# Reshaping a nanobody against a DPANN peptidase A2 protein

The target is a peptidase A2 domain-containing protein from the DPANN group of archaea, and the sequence used here may be just one domain of it.

Target sequence: MTISFRYKGVRRPDGTIVKTPSIPLILIGKETFETIGLLDSGADISAIPKSIAEILGLNLEGEITFAYGIGGKVKSVESTVKILIQKGHEKYSFSIPVKVILDDYDFPILLGRAGFFDKFVITFDQENERISLKRRAEK

Starting nanobody: EVQLVESGGGLVQTGDSLRLSCAASGSTYPIQVMAWFRQAPGKQRELVARVKDERNIRYADFAKVRFTISRDTAKQTVYLQMSSLRPEDTAVYYCAVVDRIGLYWGQGTQVTVSS

The site on the target combines a helix (K50 to I55), strands carrying R11, I17 and F33 to I36, and loops carrying K8, K30, E31 and D106. Structures and binding outcomes here are all computed, and none comes from an experiment.

Residues are numbered sequentially along each chain, not by an antibody scheme. Every swap is in the binder, and each design is built on and compared with the best so far, called the template.

## The CDRs along the target's strands and loops

Provided Q32H, K52M and R100Y are present, the binder's hold is predicted to loosen greatly. In CDR1, Q32 hydrogen-bonds to the backbone of target E34, whereas histidine only rests against that residue. In CDR2, methionine gives up K52's hydrogen bonds to target T32, and R50's salt bridge to target E31 also goes. In CDR3, Y100 keeps the backbone pairing with target I36. The lost polar contacts may be the cost, though no swap is isolated.

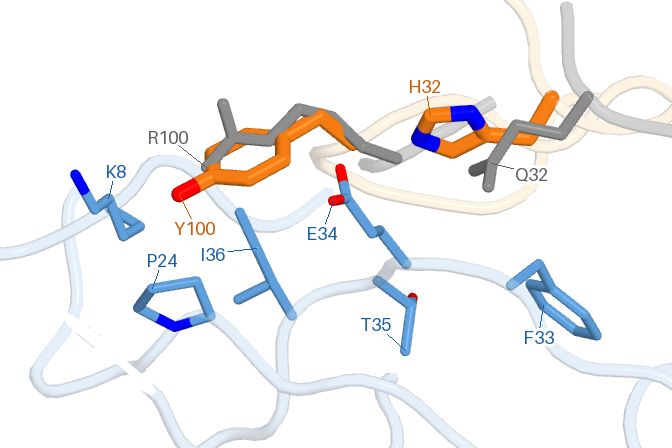
R100Y and Q32H near target K8, E34 and I36, with old side chains gray, new ones orange and target residues blue. These views use one predicted model apiece and draw its polar contacts as dashes; only those that persist from model to model count as bonds in the text.

It seems from the model that the R58K variant binds less strongly than the template. R58, in CDR2, lies against target K30 despite their like charges. Lysine only grazes target E54 and G57, and binder Y104 loses its contact with target R11. Arginine's broad, flat tip may supply packing that lysine cannot.

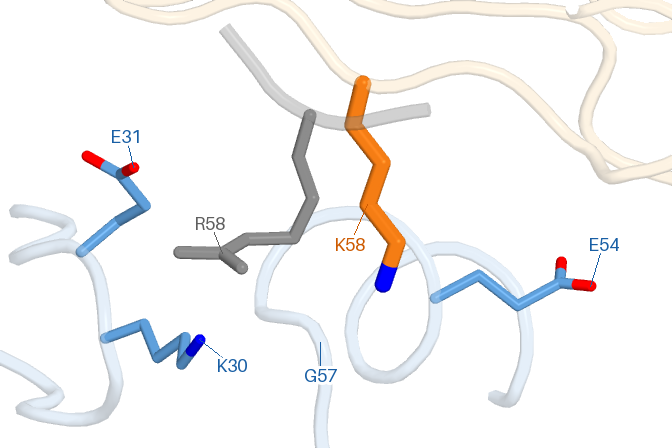
R58K with target K30, E31, E54 and G57.

If the binder is given K52Y, R100F and G102W, it is expected to bind far worse. K52 and R100 both hydrogen-bond to the target, while G102 in CDR3 has no lasting contact. The variant has no reliable modelled placement, so contacts cannot explain the result. Three aromatic rings may simply be too bulky.

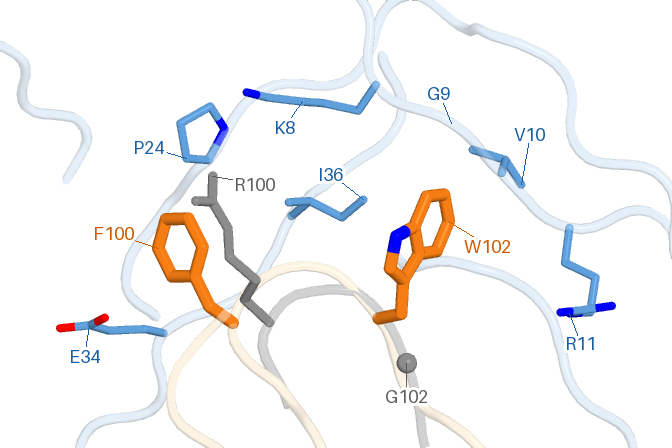
R100F and G102W near target K8, R11, E34 and I36.

Provided Y104T is present, the predicted hold stays about the same. This CDR3 position trades ring packing against target R11 for a hydrogen bond to it. Binder E1 loses its salt bridge to R11, while K52 gains one to target E31. The exchanges appear to balance, and the starting nanobody remains the template.

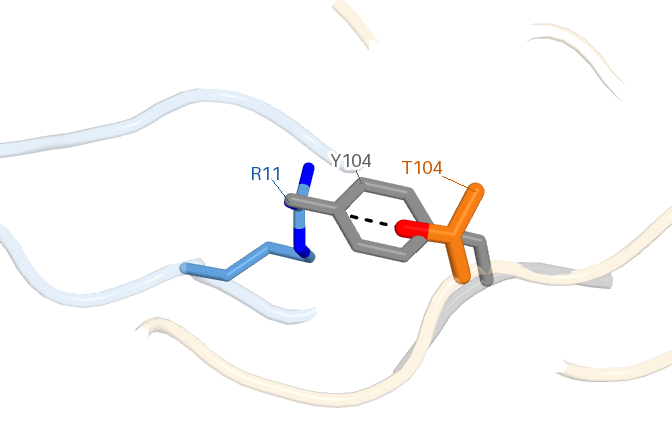
Y104T beside target R11.

The I101L variant seems, by prediction, to bind more strongly than the template. In CDR3, isoleucine only brushes target G9, R11, I17 and I36, whereas leucine settles against I17. Its branch lies farther from the backbone, which may suit this nonpolar patch. Again K52 gains a salt bridge and E1 loses one, and R100 slips off target E34. I101L is carried forward.

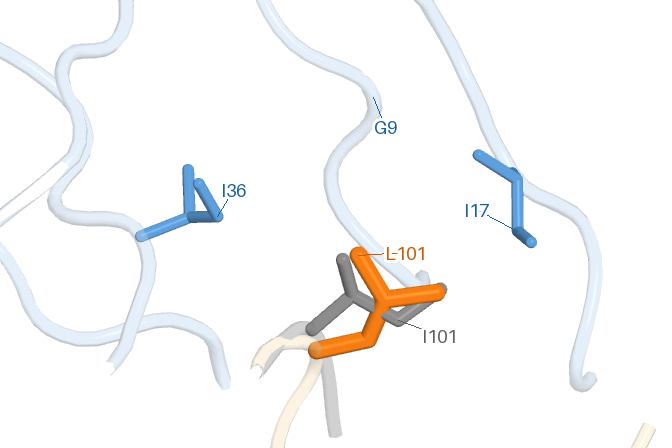
I101L among target G9, I17 and I36.

If the binder is given K52N, it will likely bind no differently. Lysine forms a salt bridge with target E31 and a hydrogen bond to the T32 backbone. Asparagine hydrogen-bonds to E31 and still leans on it, so a positive charge appears unnecessary here. L101 loses its packing on target I17, and the template stays.

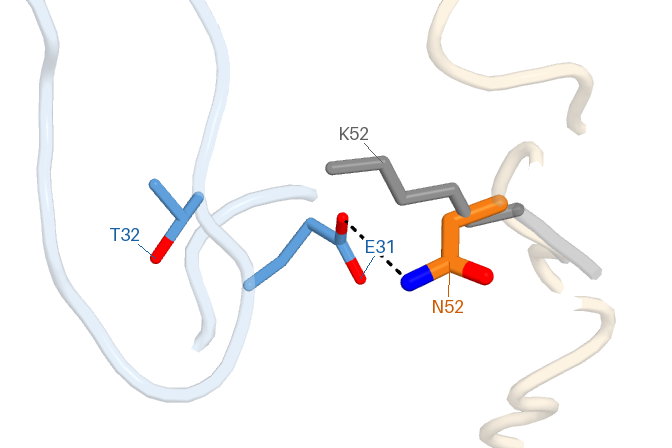
K52N with target E31 and T32.

Provided P30K, K52N and R100I are present, the modelled hold tightens. Binder position 30, in CDR1, has no persistent contact before or after, and N52 again bonds to target E31. I100 keeps arginine's backbone hydrogen bonds to target T35 and I36 and extends its packing to E34 and T35. Isoleucine favors strand geometry, which may suit this pairing. Since K52N alone changes little, R100I is a plausible contributor, but it is not isolated. All three swaps join the template.

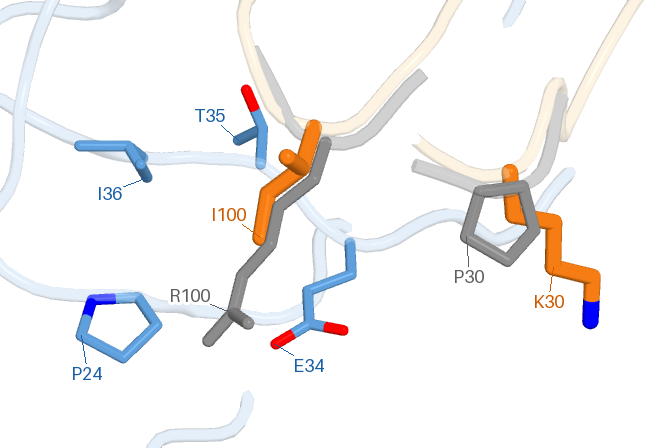
R100I and P30K, shown with target P24, E34, T35 and I36.

## CDR3 and its neighbors between R11, I17 and the helix

It seems that the variant with T28L, Y29F and L101P binds far less strongly in the model. Neither CDR1 position holds a steady contact, old or new. Proline gives up leucine's packing on target I17 and only skims G9 and I36. It also restricts the backbone beside the strand pairing, which could be the problem. New framework contacts with target D104 and D106 do not make up the loss.

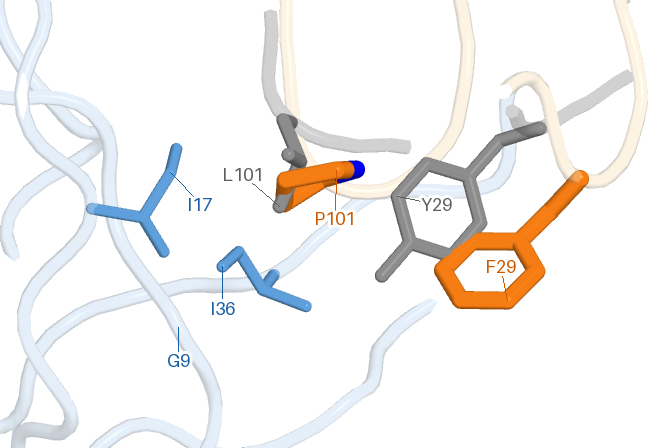
L101P and Y29F, shown with target G9, I17 and I36.

If the binder is given N52T, L103R and Y104P, it is predicted to bind much worse. T52 preserves the contacts with target E31, and P104 still touches target R11. L103, however, rests on S51 and I52 of the target helix and bonds to R11 through its backbone. Arginine exchanges these for a hydrogen bond to S51 and a salt bridge to target D106. The lost nonpolar packing, or proline's rigidity, may outweigh the new charge pairing.

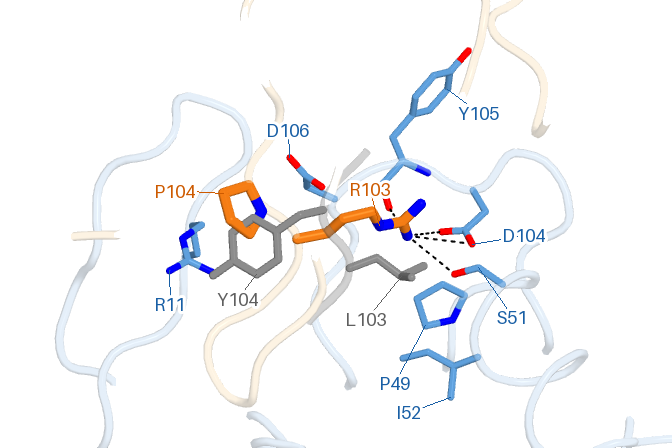
L103R and Y104P near target R11, S51, I52 and D106.

Provided R55G, L101Y and L103M are present, the hold is expected to tighten. Binder position 55, in CDR2, makes no regular contact either way. Where leucine packs only on target I17, Y101 spans R11, I17 and I36 and hydrogen-bonds to the K8 backbone. Flexible M103 keeps leucine's contacts and also reaches target I55 and D106. Fuller coverage plausibly explains the shared gain, and this design becomes the template.

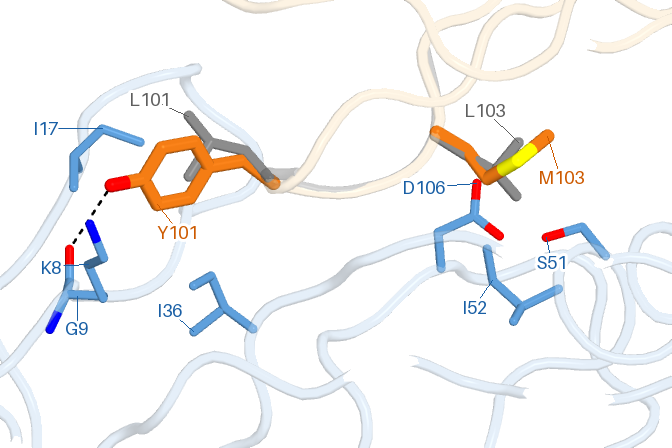
L103M and L101Y among target K8, I17, I36, S51, I52 and D106.

The variant with R58W, I100E and Y101R seems to bind less strongly, as modelled. W58 loses contact with target K30. E100 gives up the backbone bonds to target T35 and I36 and puts a negative charge beside E34. R101 abandons tyrosine's contacts and puts a positive charge near target K8. Repulsion and lost packing could both contribute.

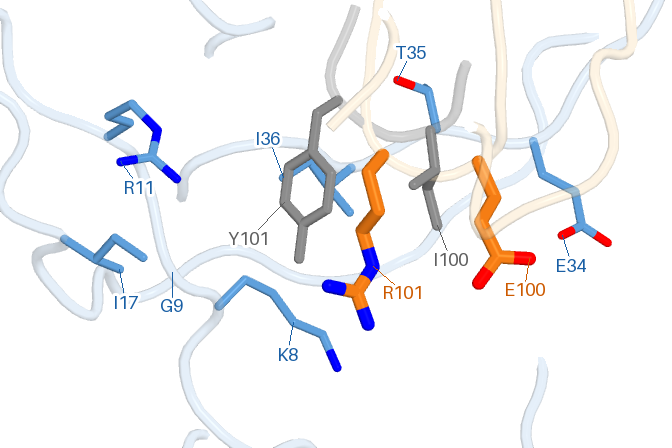
Y101R and I100E near target K8, I17, E34 and I36.

If the binder is given N52Y, D99K and Y101K, it will likely bind far worse. In the template, N52 bonds to target E31, D99 in CDR3 hardly meets E34, and Y101 covers the patch around I17. The variant yields no trustworthy pose, leaving the cause open, though lysine near target K8 and R11 could be unfavorable.

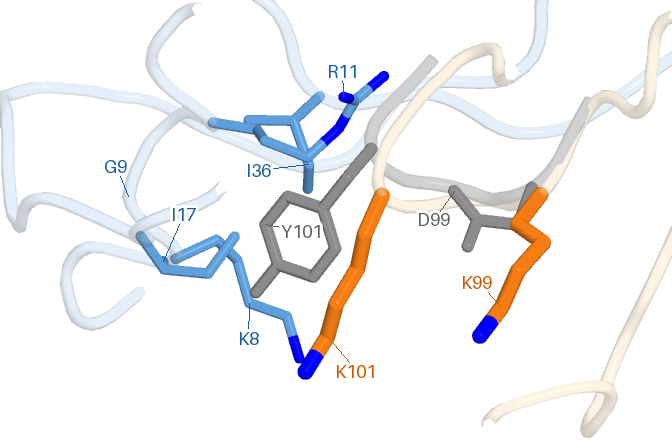
Y101K and D99K, laid onto the template's pose, with target K8, R11, I17 and I36.

## Around I55, E31 and I17

Provided A35S is present, the computed hold is about unchanged. Alanine and serine at this CDR1 position both only graze target I55, so the added hydroxyl seems to have little to do. Binder Q44 loses a hydrogen bond to the backbone of target L102, and the swap is not kept.

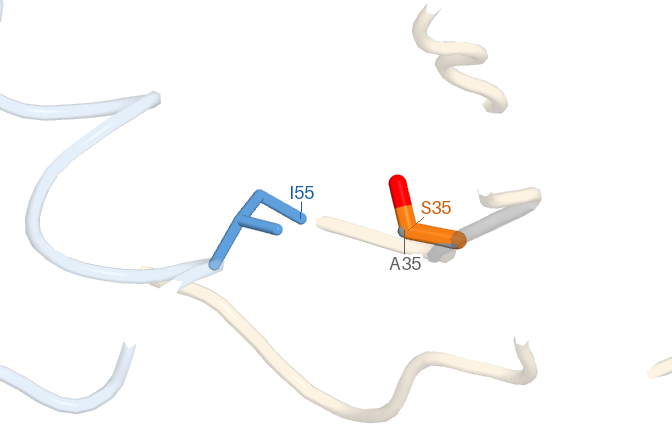
A35S beside target I55.

It seems that the R50H variant binds about as strongly as the template in the prediction. This CDR2 arginine forms a salt bridge with target E31 and bonds to the backbones of target K30 and I55. Histidine keeps only the I55 bond but still packs on E31 and I55. Binder L47 and R58 gain contacts with I55 as others fade, perhaps compensating. R50 stays.

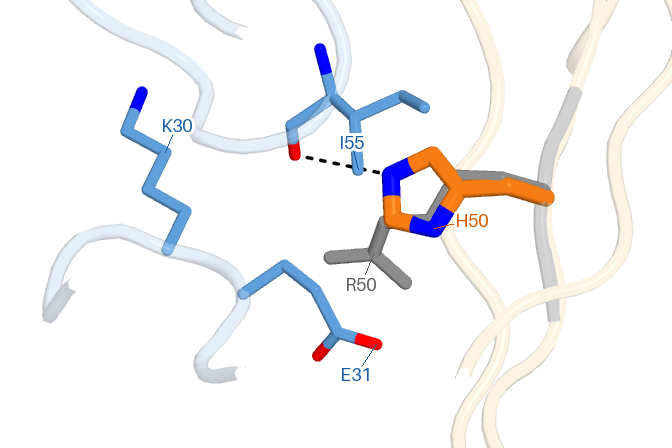
R50H with target K30, E31 and I55.

If the binder is given Y101N, it is expected to bind worse. Asparagine loses the bond to the target's K8 backbone and the packing on I17, and only brushes G9, R11 and I36. This single swap suggests that a small polar side chain leaves the patch underfilled.

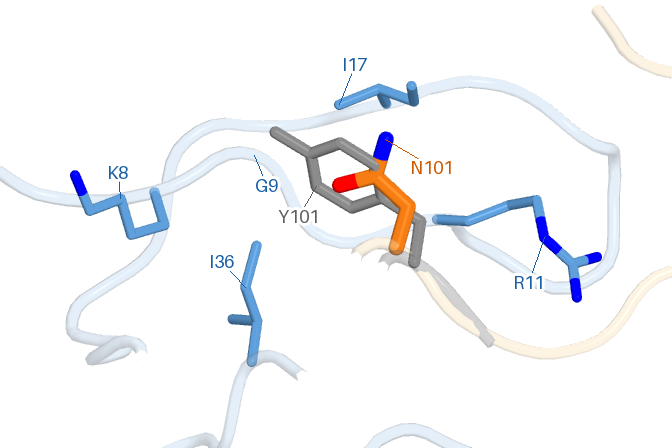
Y101N among target K8, R11, I17 and I36.

Provided V33F, N52I and Y101L are present, the predicted hold stays much as it is. In CDR1, the new phenylalanine keeps valine's contacts with target E31 and I55 and adds target F33. Isoleucine at 52 packs on E31 without a hydrogen bond. L101 retreats to target I17 alone, and I100 loses its backbone pairing with target I36. The added packing may offset these losses, and the template stays.

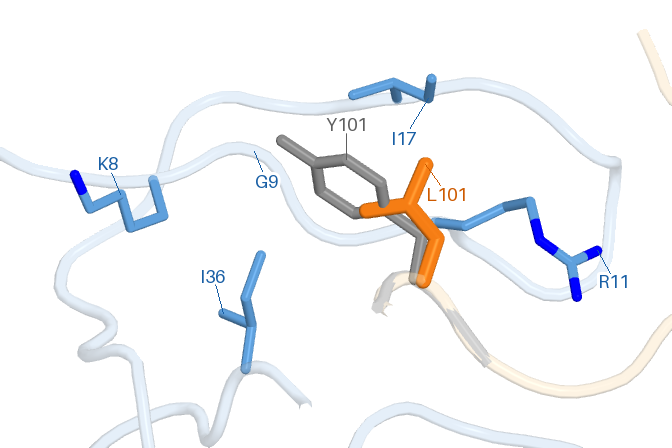
Y101L among target K8, R11, I17 and I36.

## What this target wants

The best design carries P30K, K52N, R55G, R100I, I101Y and L103M relative to the start. It is predicted to bind far better, with a confidently modelled interface.

Final nanobody: EVQLVESGGGLVQTGDSLRLSCAASGSTYKIQVMAWFRQAPGKQRELVARVNDEGNIRYADFAKVRFTISRDTAKQTVYLQMSSLRPEDTAVYYCAVVDIYGMYWGQGTQVTVSS

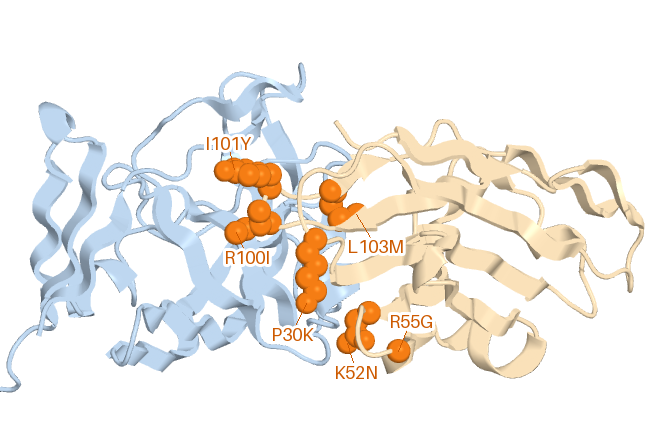
The whole final complex, with the target pale blue, the binder pale orange and side chains that differ from the start as orange spheres.

The predictions favor a CDR3 that pairs with the target's strand and covers its nonpolar patches. That means isoleucine at 100 along target T35 and I36, tyrosine or leucine at 101 against I17, and methionine or leucine at 103 against the helix. Several of these preferences rest on combined swaps.

Around this core, the best design keeps binder Q32 on target E34, R58 on target K30, and framework F37, R45, L47 and W105 along the helix. There is more freedom elsewhere, since serine at 35, histidine at 50, lysine or asparagine at 52 and threonine at 104 are all tolerated.

The predictions disfavor asparagine at 101 and lysine at 58. They also argue against designs with proline at 101 or 104, aromatics or glutamate at 100, tyrosine at 52, or positive charges at 101 or 103, although these appear only alongside other swaps. Against this target, extra salt bridges seem a poor exchange for close packing.